The target is an AlpA family phage regulatory protein from Enterobacterales.

Target sequence: MSTIDIYNDKFVSMQFITELTGLSDKWFYKLAQEGKFPKPVKFGRSSRWIEREVKEWLEARINDSRA

Starting antibody Fv, numbered sequentially along each chain: VH: QVQLVESGGGVVQPGRSLRLSCAASGFKEPPFAEHWVRQAPGKGLEWVAIIVLVIDEEYYADSVKGRFTISRDNSKNTLHLQMNSLRAEDTAIYYCARPQADDSSKNTTKLKYVWGQGTTVTVSS VL: QSVLTQPPSVSEAPRQRVTISCSGSSSNIGSSSVNWYQQFPGKAPKLLIYYSDERPSGVSDRFSGSKSGTSASLAISGLQSEDEAYYYCAARDDSKNRYVFGGGTKLTVL

A model of the two together, with the target as the first chain:
Amino acid sequence: MSTIDIYNDKFVSMQFITELTGLSDKWFYKLAQEGKFPKPVKFGRSSRWIEREVKEWLEARINDSRA
Amino acid sequence: QVQLVESGGGVVQPGRSLRLSCAASGFKEPPFAEHWVRQAPGKGLEWVAIIVLVIDEEYYADSVKGRFTISRDNSKNTLHLQMNSLRAEDTAIYYCARPQADDSSKNTTKLKYVWGQGTTVTVSS
Amino acid sequence: QSVLTQPPSVSEAPRQRVTISCSGSSSNIGSSSVNWYQQFPGKAPKLLIYYSDERPSGVSDRFSGSKSGTSASLAISGLQSEDEAYYYCAARDDSKNRYVFGGGTKLTVL
Repeated sequence: MSTIDIYNDKFVSMQFITELTGLSDKWFYKLAQEGKFPKPVKFGRSSRWIEREVKEWLEARINDSRA
Repeated sequence: QVQLVESGGGVVQPGRSLRLSCAASGFKEPPFAEHWVRQAPGKGLEWVAIIVLVIDEEYYADSVKGRFTISRDNSKNTLHLQMNSLRAEDTAIYYCARPQADDSSKNTTKLKYVWGQGTTVTVSS
Repeated sequence: QSVLTQPPSVSEAPRQRVTISCSGSSSNIGSSSVNWYQQFPGKAPKLLIYYSDERPSGVSDRFSGSKSGTSASLAISGLQSEDEAYYYCAARDDSKNRYVFGGGTKLTVL
């Protein structure tokens, strides 16, 4: 699932995720601890997320919240 | 080329209502959050409301809580602001804004807010 | 009252450089990117800088942004009379789940 495609996949920070969604970093970290959010890719000591995985996850959550 | 266009502004008496709309076009992906921001004549920018689509929740500035309702019609790709019990201090230009992924970065996607041109609301007797 | 603190005004001579500061907290500038807007009287705000240091297409490289810790800066070099405007910083506040603005800075070119 998290195979990186160096030509197509881009990485995003927690800052990007909170700004895009309007949700706090604590909300996402709690979900990550529960295994309910895409796992980060470690880049040295910082964590990054694959943009594609985050956006797919967000779209699925929006679709579920409307159900 | 992405665009947000506000409409529905006008001149109304205190105590009356207006409904603002923000039509989105040219976006390749759905919104995850959308805002209303306003600017009163001669004043700075003031955040008014956000809709957080992932959890379908809305948040408001204290000055408008209980009077304004933000909502979205996803089938028409349109954001709304229902403004009830309007007061003179609600006189402002109202802008919608959306955070948007900016793909121009090489290896890390950046974030950019897209703004509309604004619609004017005047509340006076 | 604005959440982010900017000086109410700054001034400098033509062709010189000016900086406009923006002070916040760990919950906003410290955890979120900073945007800068230019506004002429009677006009809508125009995005000058996004994601703390990026320039949109069509914005002169005389404008630059930076942030460090809980503070951000807009620098304008080679000042021109056409730069006279209000300048606003803005950022998301993670603890308040809202977008916050500075009070604006009026730039005068002497």

Every structure and outcome here is a computer prediction, and none has been measured in the lab.

The first mutant carries VH V54Q, in CDR-H2, where the valine rests against target L23, L58 and I62. The model says this substitution greatly weakens the interface relative to the starting design. It finds no reliable bound arrangement, so the glutamine's contacts are unknown. A likely reason is that a polar amide among these hydrophobic side chains gives up water without gaining a hydrogen-bond partner.

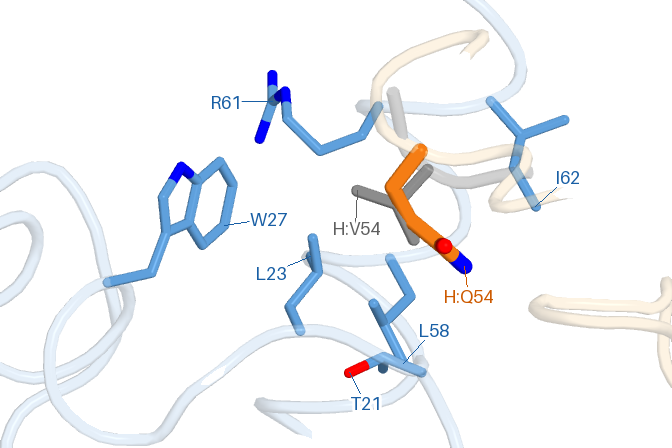
VH V54Q, with the old side chain in gray, the new one in orange, and target T21, L23, W27, L58, R61 and I62 in blue. In every panel, a dashed line is a polar contact in that particular model; only those that persist from model to model count as bonds in the text.

The next mutant pairs VH I55Y in CDR-H2 with VL S32N in CDR-L1. The isoleucine lies against target L23 and W27, and the serine touches target E19. With this pair, predicted binding suffers badly, and the complex is too uncertain to interpret. Both replacements are larger and may crowd their sites, but their effects cannot be separated.

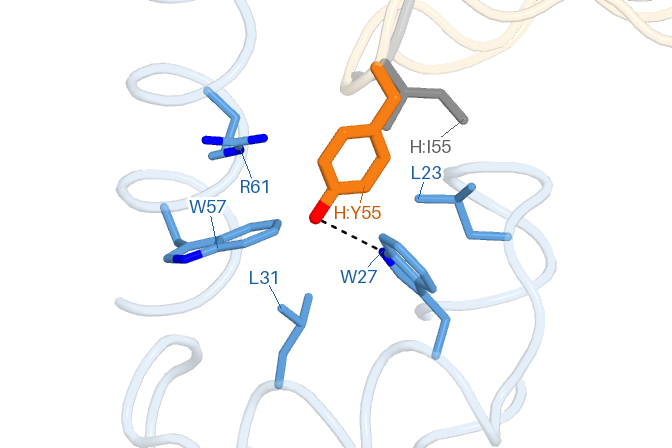
VH I55Y with target L23, W27, L31, W57 and R61.

VH V52N and VH A101F are tried together. The CDR-H2 valine meets target G22 and L23, while the CDR-H3 alanine meets target F16. Were the binder to take on both, the expected result would be a large loss of binding. No dependable complex emerges. Asparagine makes a nonpolar contact polar, and phenylalanine puts a ring where only a methyl group sat, so either could be responsible.

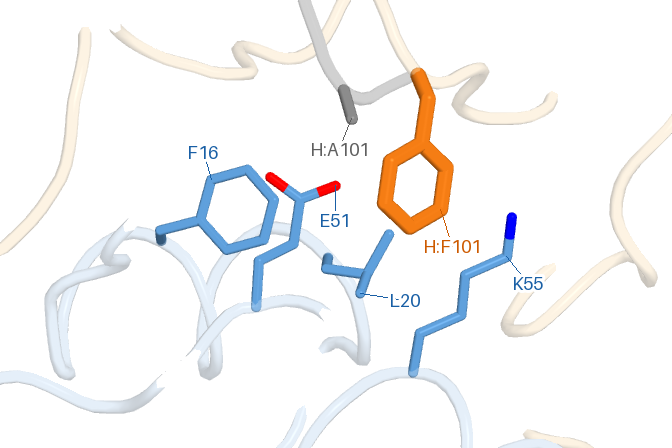
VH A101F with target F16, L20, E51 and K55.

Another mutant combines VH I55G with VH P99R, replacing the isoleucine beside target L23 and W27 and a CDR-H3 proline that leans on target L20. Given these substitutions, it is expected to fall short of the best design so far, still the starting one. Its placement on the target is unresolved. Glycine removes a hydrophobic side chain, arginine brings a charge toward a leucine, and both may loosen their loops.

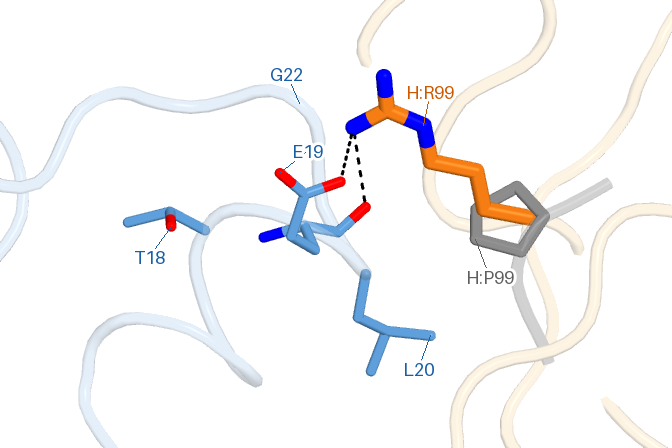
VH P99R with target T18, E19, L20 and G22.

VH F32L comes with VL R92W. In CDR-H1, the phenylalanine reaches across target L20, T21, L58, E59 and I62. In CDR-L3, the arginine hydrogen-bonds to the backbone of target T18, G22 and L23 and also touches target E19. This mutant is predicted to bind worse. The leucine keeps only target L20 and T21, the tryptophan makes no lasting contact, and VH L53 loses target I62. Leucine seems too small to span the site, and tryptophan cannot reproduce arginine's spread of hydrogen-bond donors. Either loss could explain the decline.

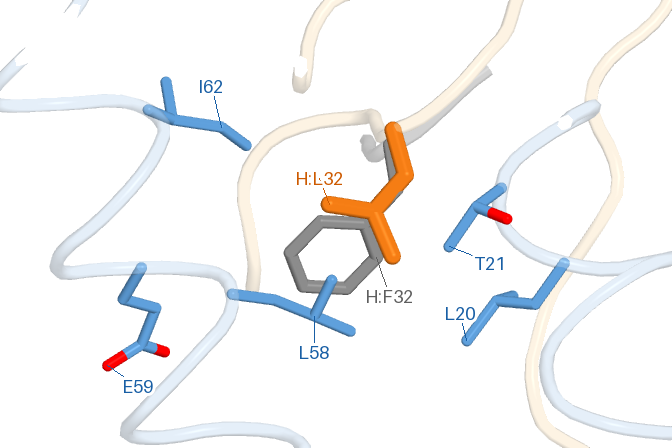
VH F32L with target L20, T21, L58, E59 and I62.

VH A33Y enlarges a CDR-H1 residue whose methyl group sits against target T21. The model says the tyrosine severely weakens the interface, and it offers no trustworthy complex. This substitution is made alone, so the effect belongs to it. There is probably no room for a ring so close to the target helix.

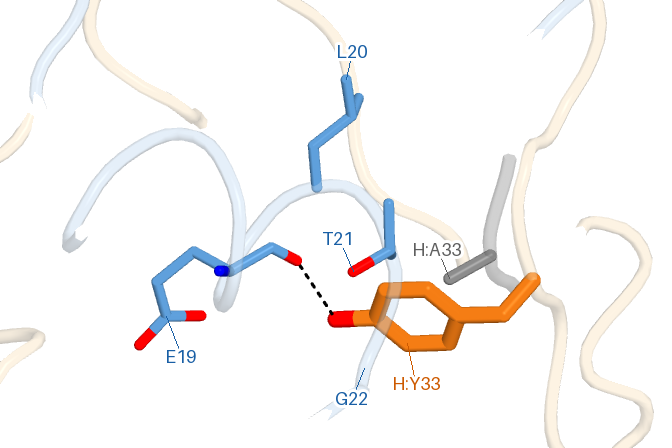
VH A33Y with target E19, L20, T21 and G22.

VH L53D changes a CDR-H2 leucine that touches target I62. Here, computed binding suffers. The aspartate cannot be placed against the target with any certainty, but a short, charged side chain is plausibly a poor partner for isoleucine. Even this limited hydrophobic contact appears worth keeping.

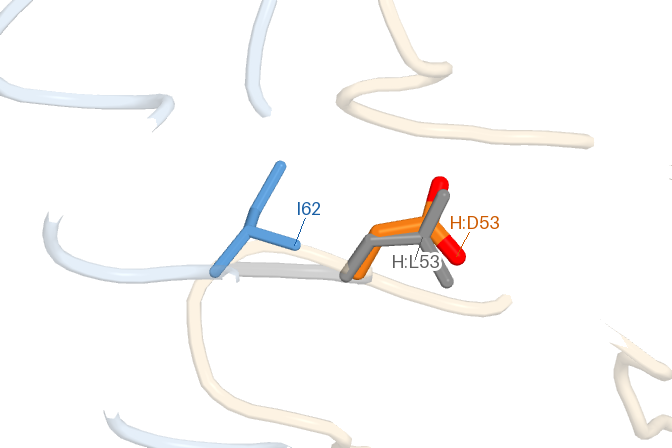
VH L53D with target I62.

VH I55Y returns, this time with VL S33T. The isoleucine contacts target L23 and W27, and the CDR-L1 serine hydrogen-bonds to target E19 through both backbone and side chain. Adopting the pair would bring a predicted loss of binding, again without a well-defined complex. Threonine retains the hydroxyl, though its extra methyl could disturb the geometry. The tyrosine is a suspect because both mutants containing it lose ground, but neither tests it alone.

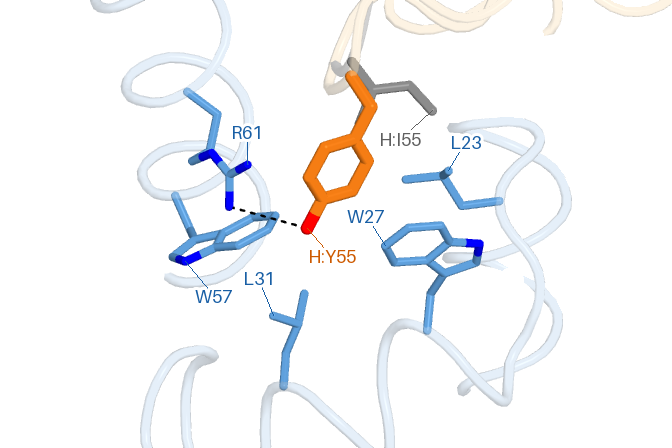
VH I55Y with target L23, W27, L31, W57 and R61.

VH V54F is combined with VL R92K, altering the valine beside target L23, L58 and I62 and the arginine bonded to the backbone around target G22. With these two, the mutant is expected to fall far short of the best design so far. No credible binding arrangement is found. Phenylalanine may overfill the valine's site, which together with the glutamine result would suggest a need for something both compact and nonpolar. However, lysine lacks arginine's flat, branched donor group and could equally be the cause.

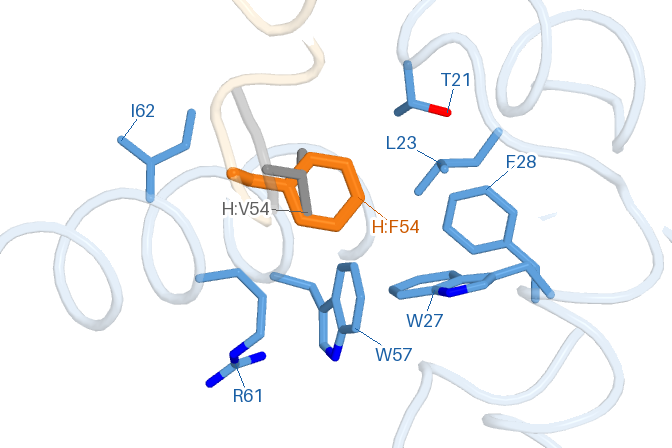
VH V54F with target T21, L23, W27, F28, W57, R61 and I62.

VH D103Y replaces a CDR-H3 aspartate that reaches target K10 through a backbone hydrogen bond. This mutant is predicted to bind better and becomes the best design so far, so the tyrosine is carried forward. The bond to target K10 gives way to packing against target E51 and a hydrogen bond to target K55, while VH V54 gains contact with target T21. Tyrosine probably helps by reaching this helix with a ring for packing and a hydroxyl suited to charged neighbors. Removing a negative charge near target E51 may also contribute.

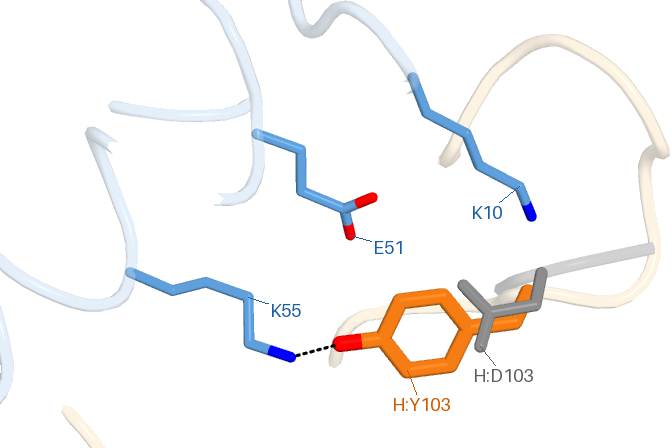
VH D103Y with target K10, E51 and K55.

On that new background, VH L111Y changes a CDR-H3 leucine nestled against target F16, E19 and L20. The model says it sharply weakens the interface compared with the best design so far. With no settled complex to inspect, the reason is tentative: the longer, rigid side chain and its hydroxyl may not fit against this helix face.

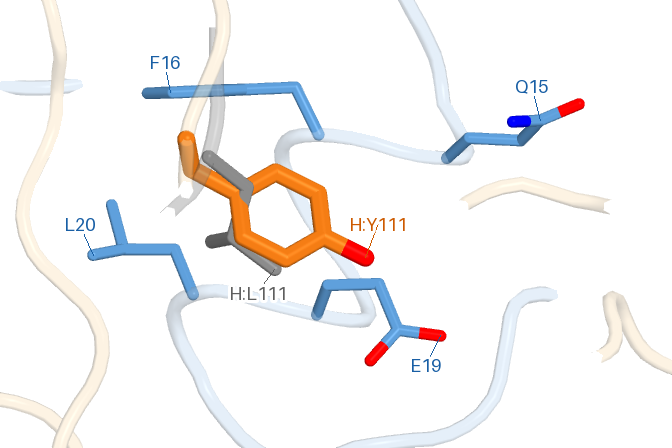
VH L111Y with target Q15, F16, E19 and L20.

VH L111I gives the same leucine, beside target F16, E19 and L20, a different branching pattern. In this case, predicted binding is essentially unaffected, and the leucine is retained. Isoleucine touches the same target residues, although VH P99 loses a contact with target E19. Set beside the tyrosine result, this suggests that size and aliphatic character matter more here than exact shape.

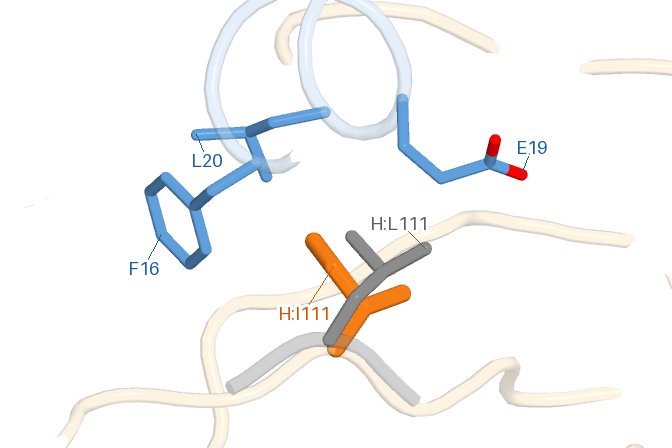
VH L111I with target F16, E19 and L20.

VH F32M is paired with VL R92S. The phenylalanine spans target L20, T21, L58, E59 and I62, and in the current design the arginine hydrogen-bonds to the backbone of target G22. Were the binder to accept both, the modelled result would be weaker binding. Methionine keeps the phenylalanine's partners except target E59, while serine makes no persistent contact. VL D94 also moves out of range of the like-charged target D25, which evidently does not compensate. Serine is probably too short, and methionine, like leucine, covers less than the ring does. Neither position is changed alone, so their shares remain unknown.

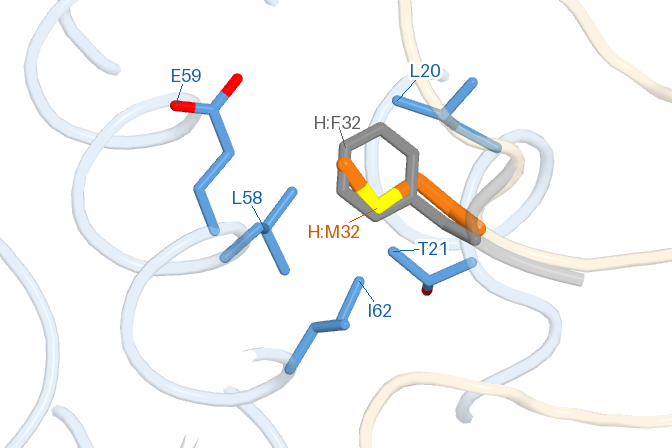
VH F32M with target L20, T21, L58, E59 and I62.

VH T109V and VH K110E change neighboring residues in CDR-H3. The threonine lies against target F16 and E51 and hydrogen-bonds to the latter, whereas the lysine only grazes target F16. Given this pair, the mutant is expected to surpass the best design so far, and both substitutions are carried forward. Valine gives up the hydrogen bond but keeps both neighbors and adds target K10 and V12. The glutamate stays peripheral. Elsewhere, VL Y51 now touches target F16 and bonds to its backbone, while VH E29 comes near the like-charged target E51. Swapping a hydroxyl for a methyl may suit the nonpolar surface of target V12 and F16, but the charge reversal could also reposition the loop, so the gain belongs to the pair.

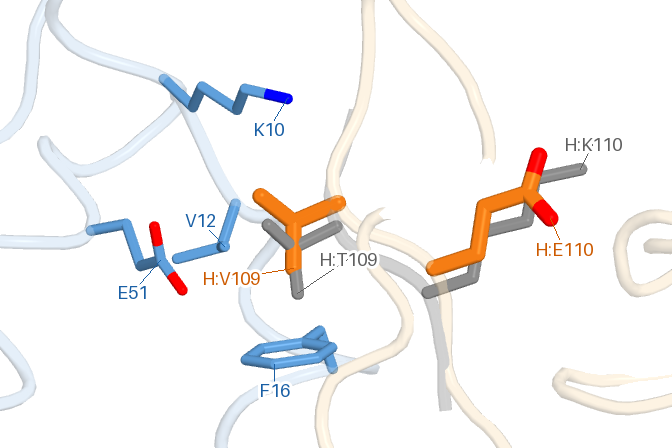
VH T109V and VH K110E with target K10, V12, F16 and E51.

VH I50F in CDR-H2 is tried with VL S33D. In the current design, the isoleucine only brushes target G22 and the serine is marginally in contact with target E19. This mutant is predicted to bind worse and is not kept. Phenylalanine still just skims target G22, aspartate has no stable contact, and VH L111 gains target L20. These small shifts do not explain the result, though repulsion between the aspartate and target E19 is one possibility.

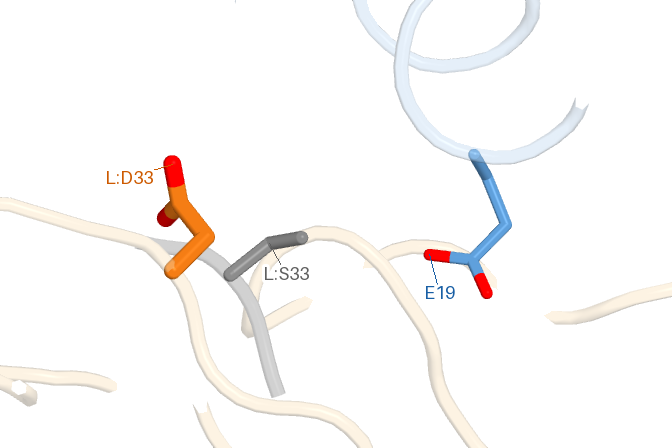
VL S33D with target E19.

The best design overall carries VH D103Y, T109V and K110E, all in CDR-H3. It is predicted to bind far better than the starting design, with moderate confidence in the modelled interface.

Final sequence: VH: QVQLVESGGGVVQPGRSLRLSCAASGFKEPPFAEHWVRQAPGKGLEWVAIIVLVIDEEYYADSVKGRFTISRDNSKNTLHLQMNSLRAEDTAIYYCARPQADYSSKNTVELKYVWGQGTTVTVSS VL: QSVLTQPPSVSEAPRQRVTISCSGSSSNIGSSSVNWYQQFPGKAPKLLIYYSDERPSGVSDRFSGSKSGTSASLAISGLQSEDEAYYYCAARDDSKNRYVFGGGTKLTVL

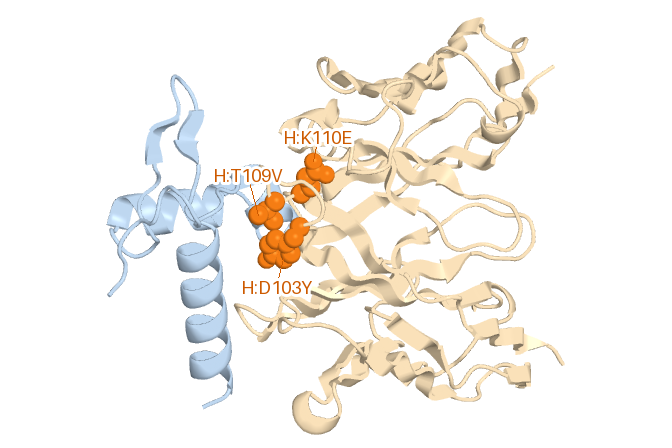
The whole final complex, with the target in pale blue, the binder in pale orange, and side chains that differ from the start as orange spheres.

The predictions favor closely fitted hydrophobic coverage of target L20, T21, L23, W27, L58 and I62. In the best design, this comes from an aromatic ring at VH F32, a small residue at VH A33, and aliphatic side chains at VH V52, L53, V54 and I55. Target F16 is covered by compact nonpolar residues at VH A101 and V109, the latter favored together with VH E110, and by leucine or isoleucine at VH 111.

Around that core, the favored design supplies polar partners. VH Y103, the only individually demonstrated gain, ends up touching and hydrogen-bonding to target E51. VL R92 bonds to the backbone of target G22, and its replacements all fare worse, though always alongside another substitution. VH Y113 and VL N35 bond to target E19, VL Y51 bonds to the backbone of target Q15 and F16, and VH E29 and VL D94 form salt bridges with target K55 and K26, respectively. None of those positions is tested by substitution.

The clearest things to avoid, according to the predictions, are polar or charged replacements such as glutamine at VH 54 and aspartate at VH 53, and bulky rings such as tyrosine at VH 33 or 111. Paired substitutions give weaker warnings against enlarging VH A101, replacing VH F32 or I55, and putting an acid near target E19. The predicted gains come from the CDR-H3 residues facing target K10, V12, F16 and E51, with the rest of the hydrophobic core left intact.